# Tuning a minibinder against a Streptomyces DUF7221 protein

The target is a DUF7221 family queuine tRNA-ribosyltransferase-like protein from Streptomyces, possibly a single domain of it.

Target sequence: MRFYLTTHKKHWLRETAVPLFLKSEHLAGAVKRLRAIGRYAVDSGGFSELQRHGRWTRTPRQYVEDLRRIWEHVGPYDWAAGQDWMCEDLIIHGGTAGPLTFVGTHLSVAEHHRRTVHNFLELRSMAPELRIIPTLQG

Starting minibinder, 80 residues: MKTEEEEEEEEEEEEDELMKEVIKLGEKYDDPEEFIEAVKELLKEKRLKFRLVKYKSGGFVIYTFVFENSFYWIQIVFQK

The two are predicted to dock like this:
């Protein structure tokens, strides 16, 4: 299978075999087991973090704790995104796109790359057993 | 104050009719490009105005359908 469809509604995990891509924040709070019937992957939520705050407010440790909880309650995922620092102009410089306001990170692309690599290495060090993958921004 | 179970039940009951149709299309296609074209056809049939934005990041390709009158969007992510 080669694609993942994003959704904000976790109930789809039990209702379709279509591969899904869901944010960790939507999955981490589950009280009962929500077993996926198809493949899925976990999004770190970096776009929203940088859009709203201009920085990561959730630490690598907090994200690992969420990923372990998701693995246990929802099941094995194909992979989980690292805590990336995206390099889009709106992310860096701030501005608006429709109803969304971007505060801006106001950092260089090189600094975004350094922080992305740093976060990935920290995540791998804490949780070598998890399928956290690097996603580099251009 | 809502419990986690109450929040889960509310999420299960709240369903976008468009997303239901997109999921149903996803069940028919294995190829990302064919799926994307099928989604385009669905949106045109519903007379929904959209822009399709393609983005590449870290070996992934991300297609985003951005709707003209909303920040709501649909994304398809795949690894090339």
């Amino acid at each position: 299978m080669r694609f993942y469809l994003t959704t904000h509604k976790k109930h789809w995990l039990r209702e379709t075999a279509v591969p899904l891509f869901l944010k960790s924040e939507h999955l981490a709070g589950a009280v009962k087991r929500l077993r996926a019937i198809g493949r899925y992957a976990v999004d770190s939520g970096g776009f929203s973090e940088l859009q709203r705050h201009g920085r990561w407010t959730r630490t690598p440790r907090q994200y690992v704790e969420d990923l372990r909880r998701i693995w246990e309650h929802v099941g094995p995922y194909d992979w989980a995104a690292g805590q990336d620092w995206m390099c889009e102009d709106l992310i860096i410089h701030g501005g608006t796109a429709g109803p969304l306001t971007f505060v801006g990170t106001h950092l260089s692309v090189a600094e975004h790359h350094r922080r992305t690599v740093h976060n990935f290495l920290e995540l791998r060090s804490m949780a070598p057993e998890l399928r956290i993958i690097p996603t580099l921004q251009g | 104050m809502k419990t986690e179970e109450e929040e889960e039940e509310e999420e299960e009951e709240e369903e976008d009719e468009l997303m239901k149709e997109v999921i149903k299309l996803g069940e028919k296609y294995d190829d990302p490009e064919e799926f994307i074209e099928a989604v385009k056809e669905l949106l045109k049939e519903k007379r929904l105005k959209f822009r399709l934005v393609k983005y590449k990041s870290g070996g992934f390709v991300i297609y985003t359908f951005v709707f003209e009158n909303s920040f709501y969007w649909i994304q398809i992510v795949f690894q090339k």

The site centers on the target's first strand, including F3, Y4, L5 and T6. The starting binder pairs its third strand with this one, lays its first helix against target W12, and reaches the target loop running from I133 to Q137.

All structures and binding outcomes here are computed predictions, with no affinity measurements behind them. Each candidate is built from the working design, the best so far, and compared with it.

## 1. K20Q/F71L/Q75E

Q: Binder K20, in the first helix, rests on target W12, and loop residue F71 on target P99. Q75, in the third strand, pairs with target T6. Would K20Q/F71L/Q75E disrupt binding?

A: Yes, predicted binding weakens. All three keep their partners, and E75 adds a hydrogen bond to T6. Placing a charge against the target strand may cost more than that bond repays, but the contacts give no clear explanation.

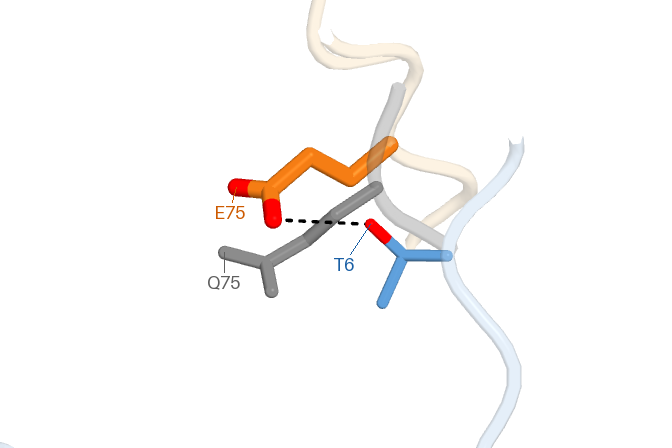
Q75E beside target T6, with the old side chain gray, the new one orange and the target blue. Throughout, dashed lines are the polar contacts of just the one model drawn; the text follows the consensus of the predictions, so the two can differ.

## 2. E12Q/E14K/M19Q/Y55L

Q: In the binder's first helix, E12 and E14 have no lasting partners, while M19 grazes target L5, T6 and W12. First-strand Y55 hydrogen-bonds to target E88 and Q137. Should E12Q/E14K/M19Q/Y55L go into affinity maturation?

A: Optional; predicted binding seems unaffected, so the working design stays. Q19 hydrogen-bonds to target T7 and meets W12, while L55 loses contact. Gain and loss may cancel.

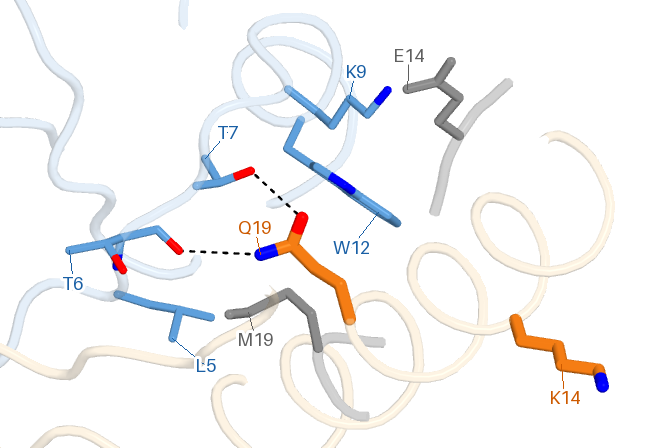
M19Q and E14K with target L5, T6, T7, K9 and W12.

## 3. E15Y/F71K

Q: Binder E15, in the first helix, hydrogen-bonds to target H11 and W12, and F71 leans on target P99. Does E15Y/F71K weaken or strengthen the grip?

A: It strengthens the predicted grip, and this becomes the working design. K71 only brushes P99, but Y15 and binder Y72 now lie against target H8, and binder E12 and D16 form salt bridges with target K9. Aromatic rings around the histidine and acids around the lysine plausibly outweigh the losses, which include a backbone bond from binder G58 to target L136.

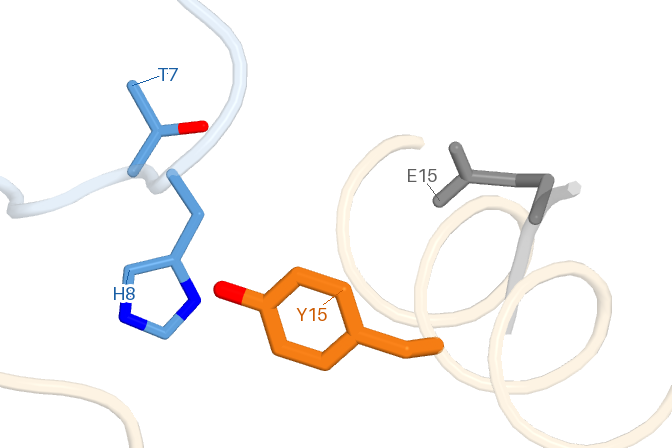
E15Y near target T7 and H8, with the old binder laid onto the new pose.

## 4. E68I/I76L

Q: Binder loop residue E68 skims target P99, and third-strand I76 sits against target F3. Does the E68I/I76L variant bind less or more avidly?

A: Less avidly, by prediction. I68 finds no partner, and L76 shifts to target L5. Binder P32 and F35 lose their respective contacts with F3 and L5, suggesting that even an isomer of isoleucine can unsettle this hydrophobic cluster.

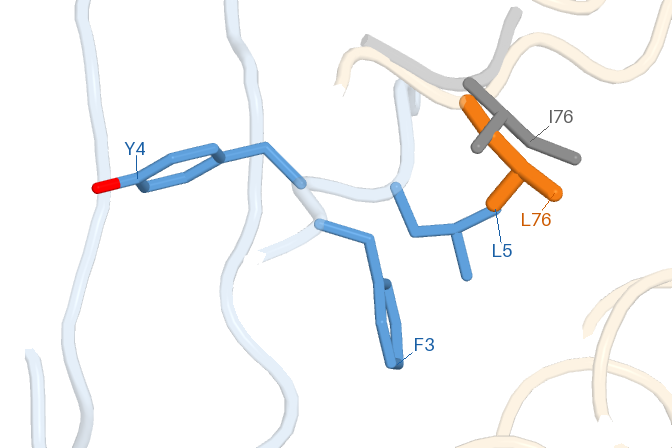
I76L beside target F3, Y4 and L5.

## 5. E12F/E27F/S57D/E68D

Q: In the binder's first helix, E12 pairs with target K9 and E27 touches target V18. First-strand S57 grazes target T135 and L136, and E68 grazes P99. Imagine a version carrying E12F/E27F/S57D/E68D. How would its affinity compare?

A: Predicted affinity is far lower, and the complex cannot be modelled reliably. Phenylalanine cannot keep the K9 salt bridge, and D57 might be repelled by nearby target D84, but both explanations are conjecture.

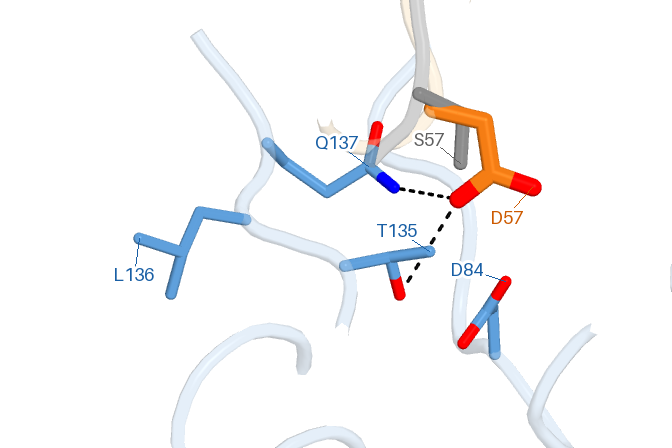
S57D with target D84, T135, L136 and Q137.

## 6. E12D/G58H/Y72Q

Q: Binder E12 pairs with target K9. In the binder's loops, G58 brushes target P134 and T135, and Y72 lies against target H8. Would E12D/G58H/Y72Q disrupt binding?

A: Yes, predicted binding suffers. D12 keeps the salt bridge but fits less closely against K9, H58 just reaches target L136, and Q72 trades ring contact for a hydrogen bond to H8. Looser packing may be responsible.

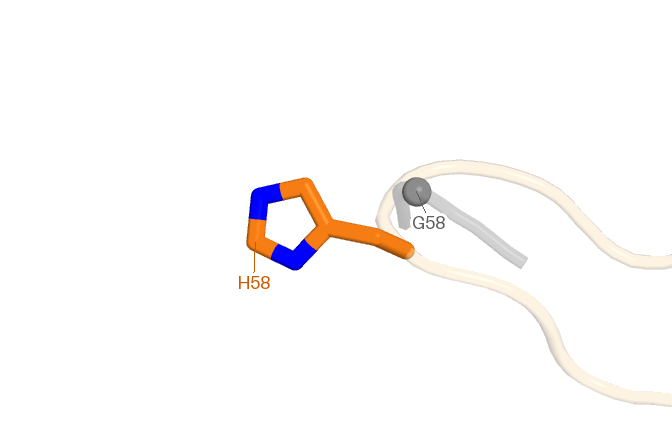
G58H, with the old binder laid onto the new pose and no target residue close enough to draw.

## 7. E12V/S70A/Q75F/F78W

Q: Binder E12 pairs with target K9, and loop residue S70 skims target P99. In the third strand, Q75 meets target T6 and F78 meets target F3. Should E12V/S70A/Q75F/F78W go forward?

A: No; it seems to undermine predicted binding. F75 preserves the strand pairing and W78 adds target M1, but the K9 salt bridge disappears, as does binder Y72's contact with H8. The larger rings apparently cannot compensate.

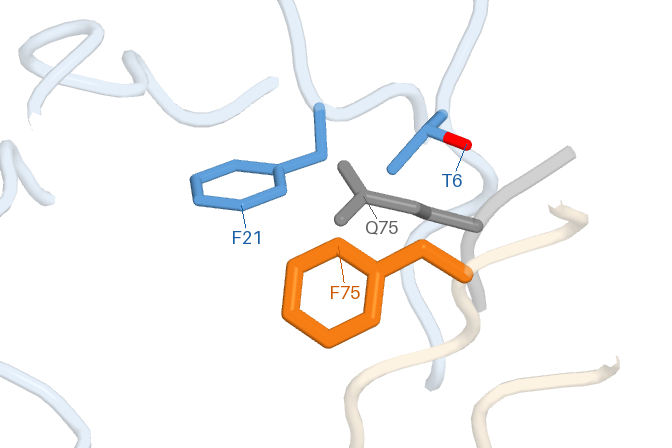
Q75F beside target T6 and F21.

## 8. F60E/I74S

Q: Binder F60, in the second strand, covers target W79 and I133. Third-strand I74 lightly touches target L5 and T6. Does F60E/I74S loosen or tighten the grip?

A: It loosens the predicted grip. S74 gains hydrogen bonds to T6, but E60 has no stable partner. A carboxylate is probably a poor match for the nonpolar patch that the ring covered.

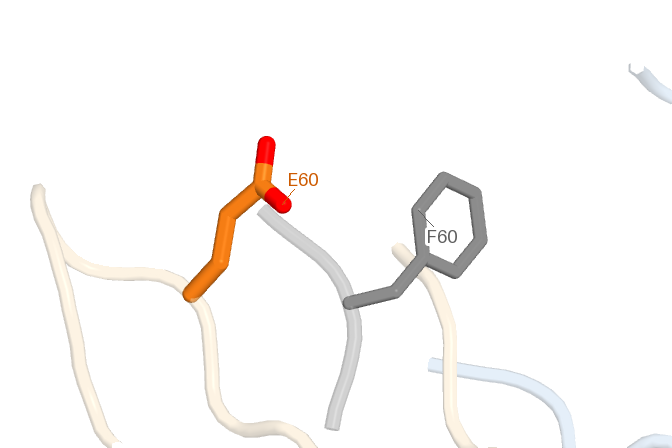
F60E, with the old binder laid onto the new pose and no target residue within drawing range.

## 9. D16S/Y55F/V77N

Q: Binder D16, in the first helix, forms a salt bridge with target K9, and Y55 grazes target E88 and G138. Third-strand V77 pairs with target Y4 and touches F21 and W79. Does D16S/Y55F/V77N bind less or more avidly?

A: Far less avidly, in the model. F55 settles against E88, but S16 loses K9. N77 adds hydrogen bonds to Y4 and T6 while giving up W79. Removing a charge pair and putting an amide among aromatic rings could both contribute.

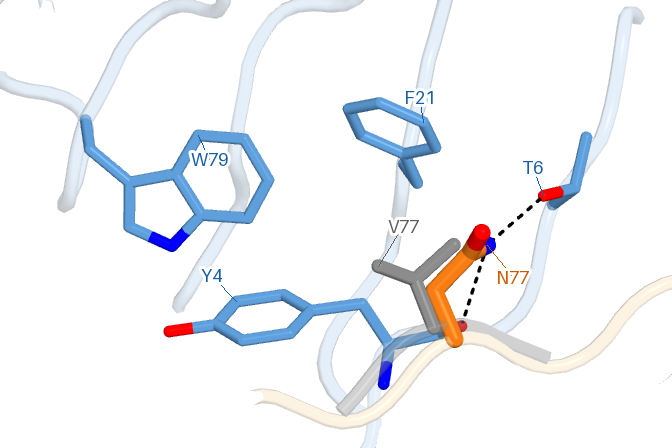
V77N among target Y4, T6, F21 and W79.

## 10. K20Y/I23V/F35M

Q: In the binder's first helix, K20 touches target W12, and I23 touches both W12 and T16. Second-helix F35 contacts target F3 and L5. How would affinity compare with K20Y/I23V/F35M?

A: Predicted affinity is comparable, and the mutations are not kept. Y20 and V23 retain their partners, while M35 holds F3 alone. These replacements seem to preserve enough nonpolar contact.

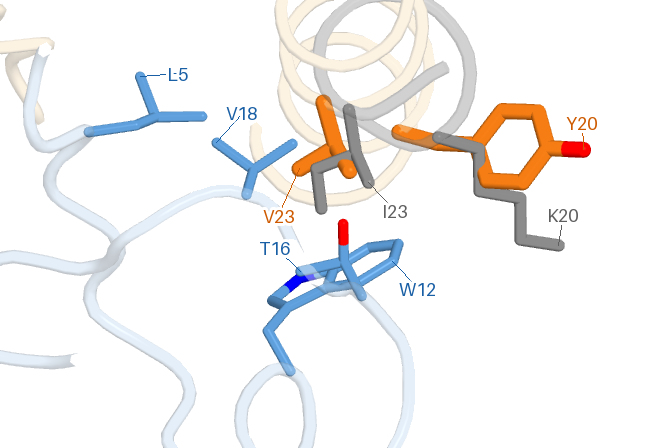
I23V and K20Y with target L5, W12, T16 and V18.

## 11. M19E/Y29I/F60E/Q79I

Q: Binder M19 rests on target L5, and F60 on target W79 and I133. Loop residue Y29 grazes target F3, and third-strand Q79 grazes target R2. Would M19E/Y29I/F60E/Q79I disrupt binding?

A: Yes, binding is predicted to decline. E19 hydrogen-bonds to target T7 and W12 but leaves L5, and E60 moves to target T135. I79 pairs with R2's backbone and reaches W79, yet this seems insufficient to offset acids at two hydrophobic contacts.

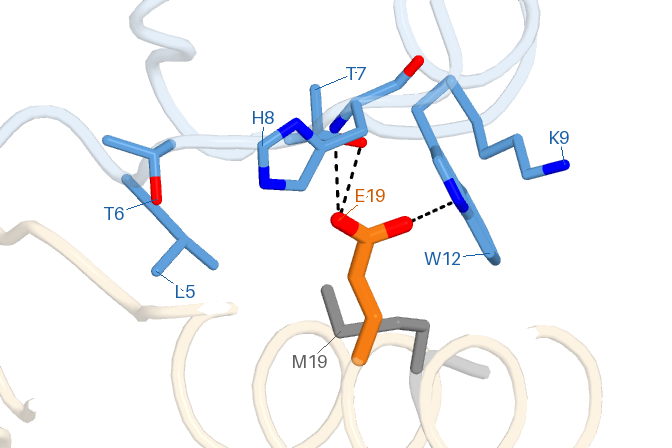
M19E with target L5, T6, T7, H8, K9 and W12.

## 12. P32K/S57Y/Y72Q

Q: Binder P32, in the second helix, sits against target F3. S57 skims target T135 and L136, and Y72 meets target H8. Should P32K/S57Y/Y72Q go into affinity maturation?

A: No; predicted binding drops sharply. Y57 lies against T135, but K32 leaves F3 and merely grazes target M1, while Q72 hardly reaches H8. Binder F35 and V77 also lose contacts, so the hydrophobic center may be disturbed.

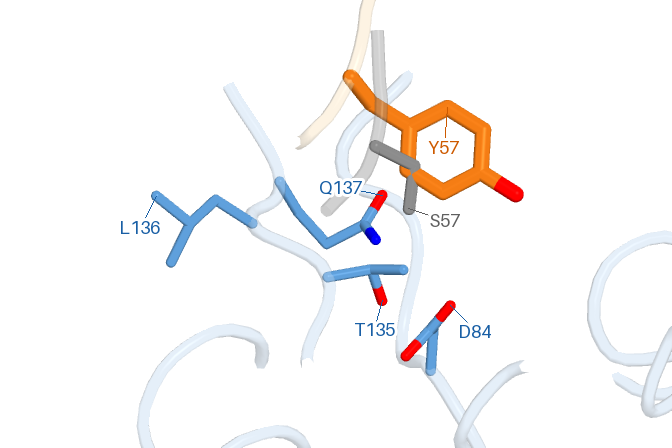
S57Y near target D84, T135, L136 and Q137.

## 13. I23V/S57T/F60L/Y72V

Q: Binder I23 touches target W12 and T16, and S57 brushes T135 and L136. F60 covers target W79 and I133, and Y72 meets H8. Does I23V/S57T/F60L/Y72V weaken or strengthen the grip?

A: Neither; the predicted grip is essentially unchanged, and the working design stays. V23 keeps its partners, T57 remains peripheral, and L60 holds W79. V72 loses H8 altogether, so that contact alone is unlikely to explain the Y72Q candidates.

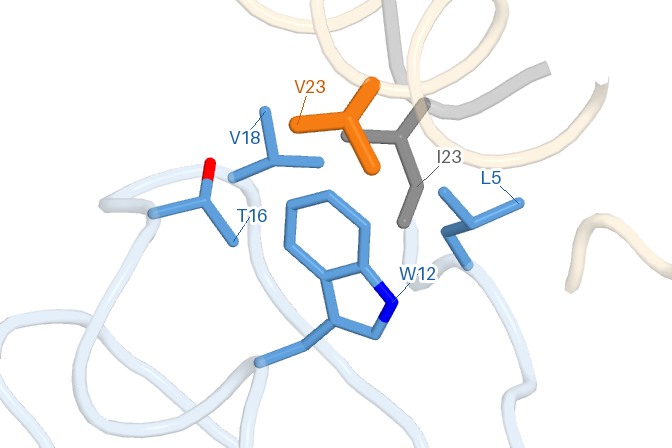
I23V beside target L5, W12, T16 and V18.

## 14. G26W/F35L/F60D/I76V

Q: Binder G26, in the first helix, lies just within reach of target F3 and V18. F35 and I76 both touch F3, F35 also touches L5, and F60 covers target W79 and I133. Does G26W/F35L/F60D/I76V bind less or more avidly?

A: Far less avidly by prediction, with no trustworthy binding pose. Tryptophan may not fit where glycine sat, and position 60 again receives an acid, but neither cause is isolated.

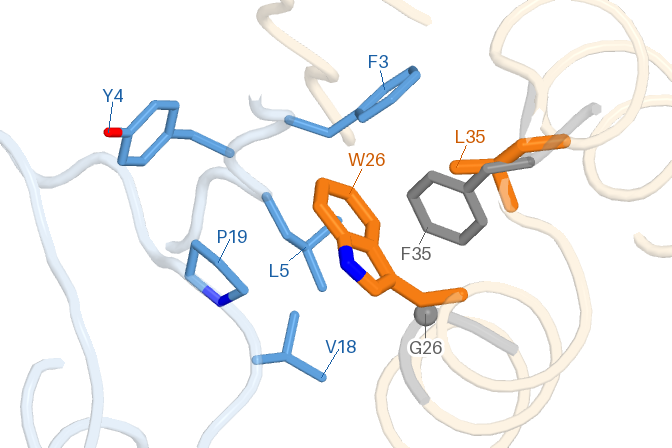
G26W and F35L with target F3, Y4, L5, V18 and P19.

## 15. V22Y/Y29F

Q: Binder V22, in the first helix, contacts target L5, and Y29 grazes target F3. Imagine a version differing only by V22Y/Y29F. How would its affinity compare?

A: Expected affinity is lower. F29 stays marginal, while Y22 keeps L5 and hydrogen-bonds to the backbone of target T6. Binder M19 moves from L5 to T7, suggesting that the larger ring crowds its neighbor.

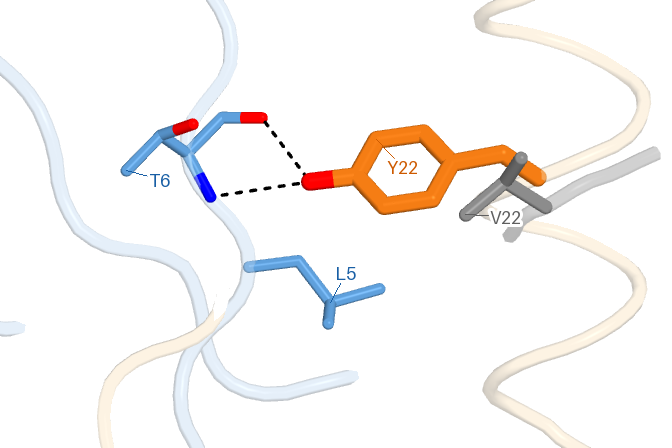
V22Y beside target L5 and T6.

## 16. M19F/K56D/G59S/Q79K

Q: Binder M19 rests on target L5. First-strand K56 brushes target Q137, loop residue G59 has no partner, and Q79 grazes target R2. Would M19F/K56D/G59S/Q79K disrupt binding?

A: No, it enhances predicted binding and becomes the working design. F19 spans target L5, T7 and W12, S59 hydrogen-bonds to target P134's backbone, and K79 lies along target W79 and I133. D56 has no lasting contact. Broader nonpolar coverage probably helps, although the four mutations share the credit.

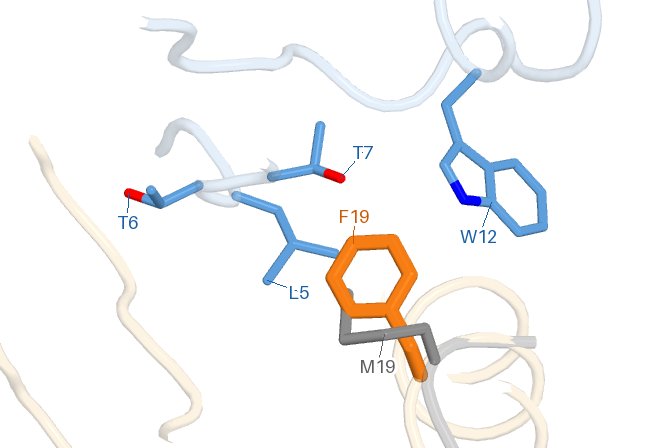
M19F among target L5, T6, T7 and W12.

## 17. F35L/G58D/F60L

Q: Binder F35 now touches only target F3, G58 has no partner, and F60 covers target W79, I133 and T135. Should F35L/G58D/F60L go forward?

A: Yes; it seems to boost predicted binding, so it becomes the working design. Both leucines keep their predecessors' partners. D58 nestles against target T135 and L136, hydrogen-bonding to the latter's backbone. This anchoring, which H58 did not provide, is a plausible source of the gain. F35L's presence here also suggests it was not the sole problem in candidate 14.

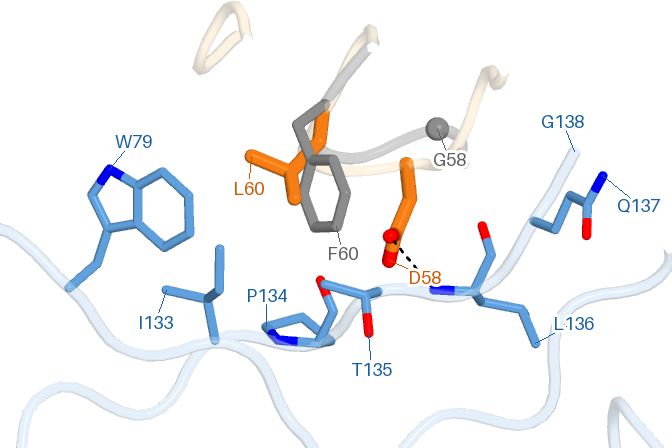
F60L and G58D with target W79 and the loop from I133 to G138.

## 18. I23F/K54L

Q: Binder I23 fits among target L5, W12, T16 and V18, while first-strand K54 has no partner. Does I23F/K54L weaken or strengthen the grip?

A: It greatly weakens the predicted grip. L54 just reaches target E88. F23 abandons T16 and V18 for target T7 and L20, and binder F19 loses both L5 and W12. The two rings probably compete for space, whereas the smaller valine was tolerated earlier.

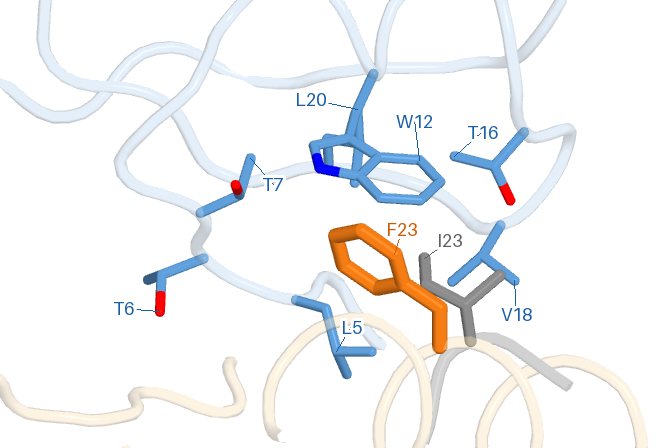
I23F among target L5, T6, T7, W12, T16, V18 and L20.

## The final design and the target's preferences

The best design is candidate 17, which carries E15Y/M19F/F35L/K56D/G58D/G59S/F60L/F71K/Q79K. Its predicted binding is far better than the starting binder's, and its interface is modelled with confidence.

Final sequence: MKTEEEEEEEEEEEYDELFKEVIKLGEKYDDPEELIEAVKELLKEKRLKFRLVKYDSDSLVIYTFVFENSKYWIQIVFKK

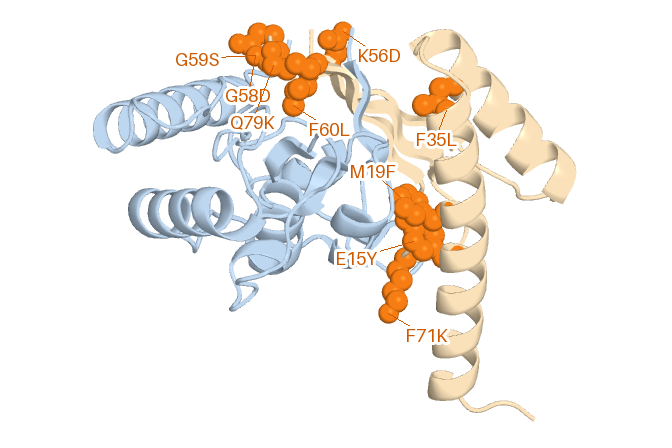
The final complex, with the target pale blue, the binder pale orange and side chains that differ from the start as orange spheres.

Because mutations arrive in groups, each preference is an inference. The predictions favor a binder strand whose Q75, V77 and K79 pair with the backbones of target T6, Y4 and R2. They favor hydrophobic side chains at binder positions 35, 76 and 78 around target F3. Around target L5 and W12, they favor an aromatic ring at binder position 19, with compact, branched neighbors at 22 and 23.

At the edges, the predictions favor binder Y15 against target H8, and acids at binder positions 12 and 16 facing target K9. Binder position 60 suits leucine or phenylalanine over target W79 and I133, while D58 and S59 supply hydrogen bonds to the adjoining target loop's backbone.

The predictions argue against acids at binder positions 19 and 60, bulky rings at 22, 23 or 26, and a polar side chain at 77. In these models, extra hydrogen bonds seldom make up for disturbed hydrophobic packing.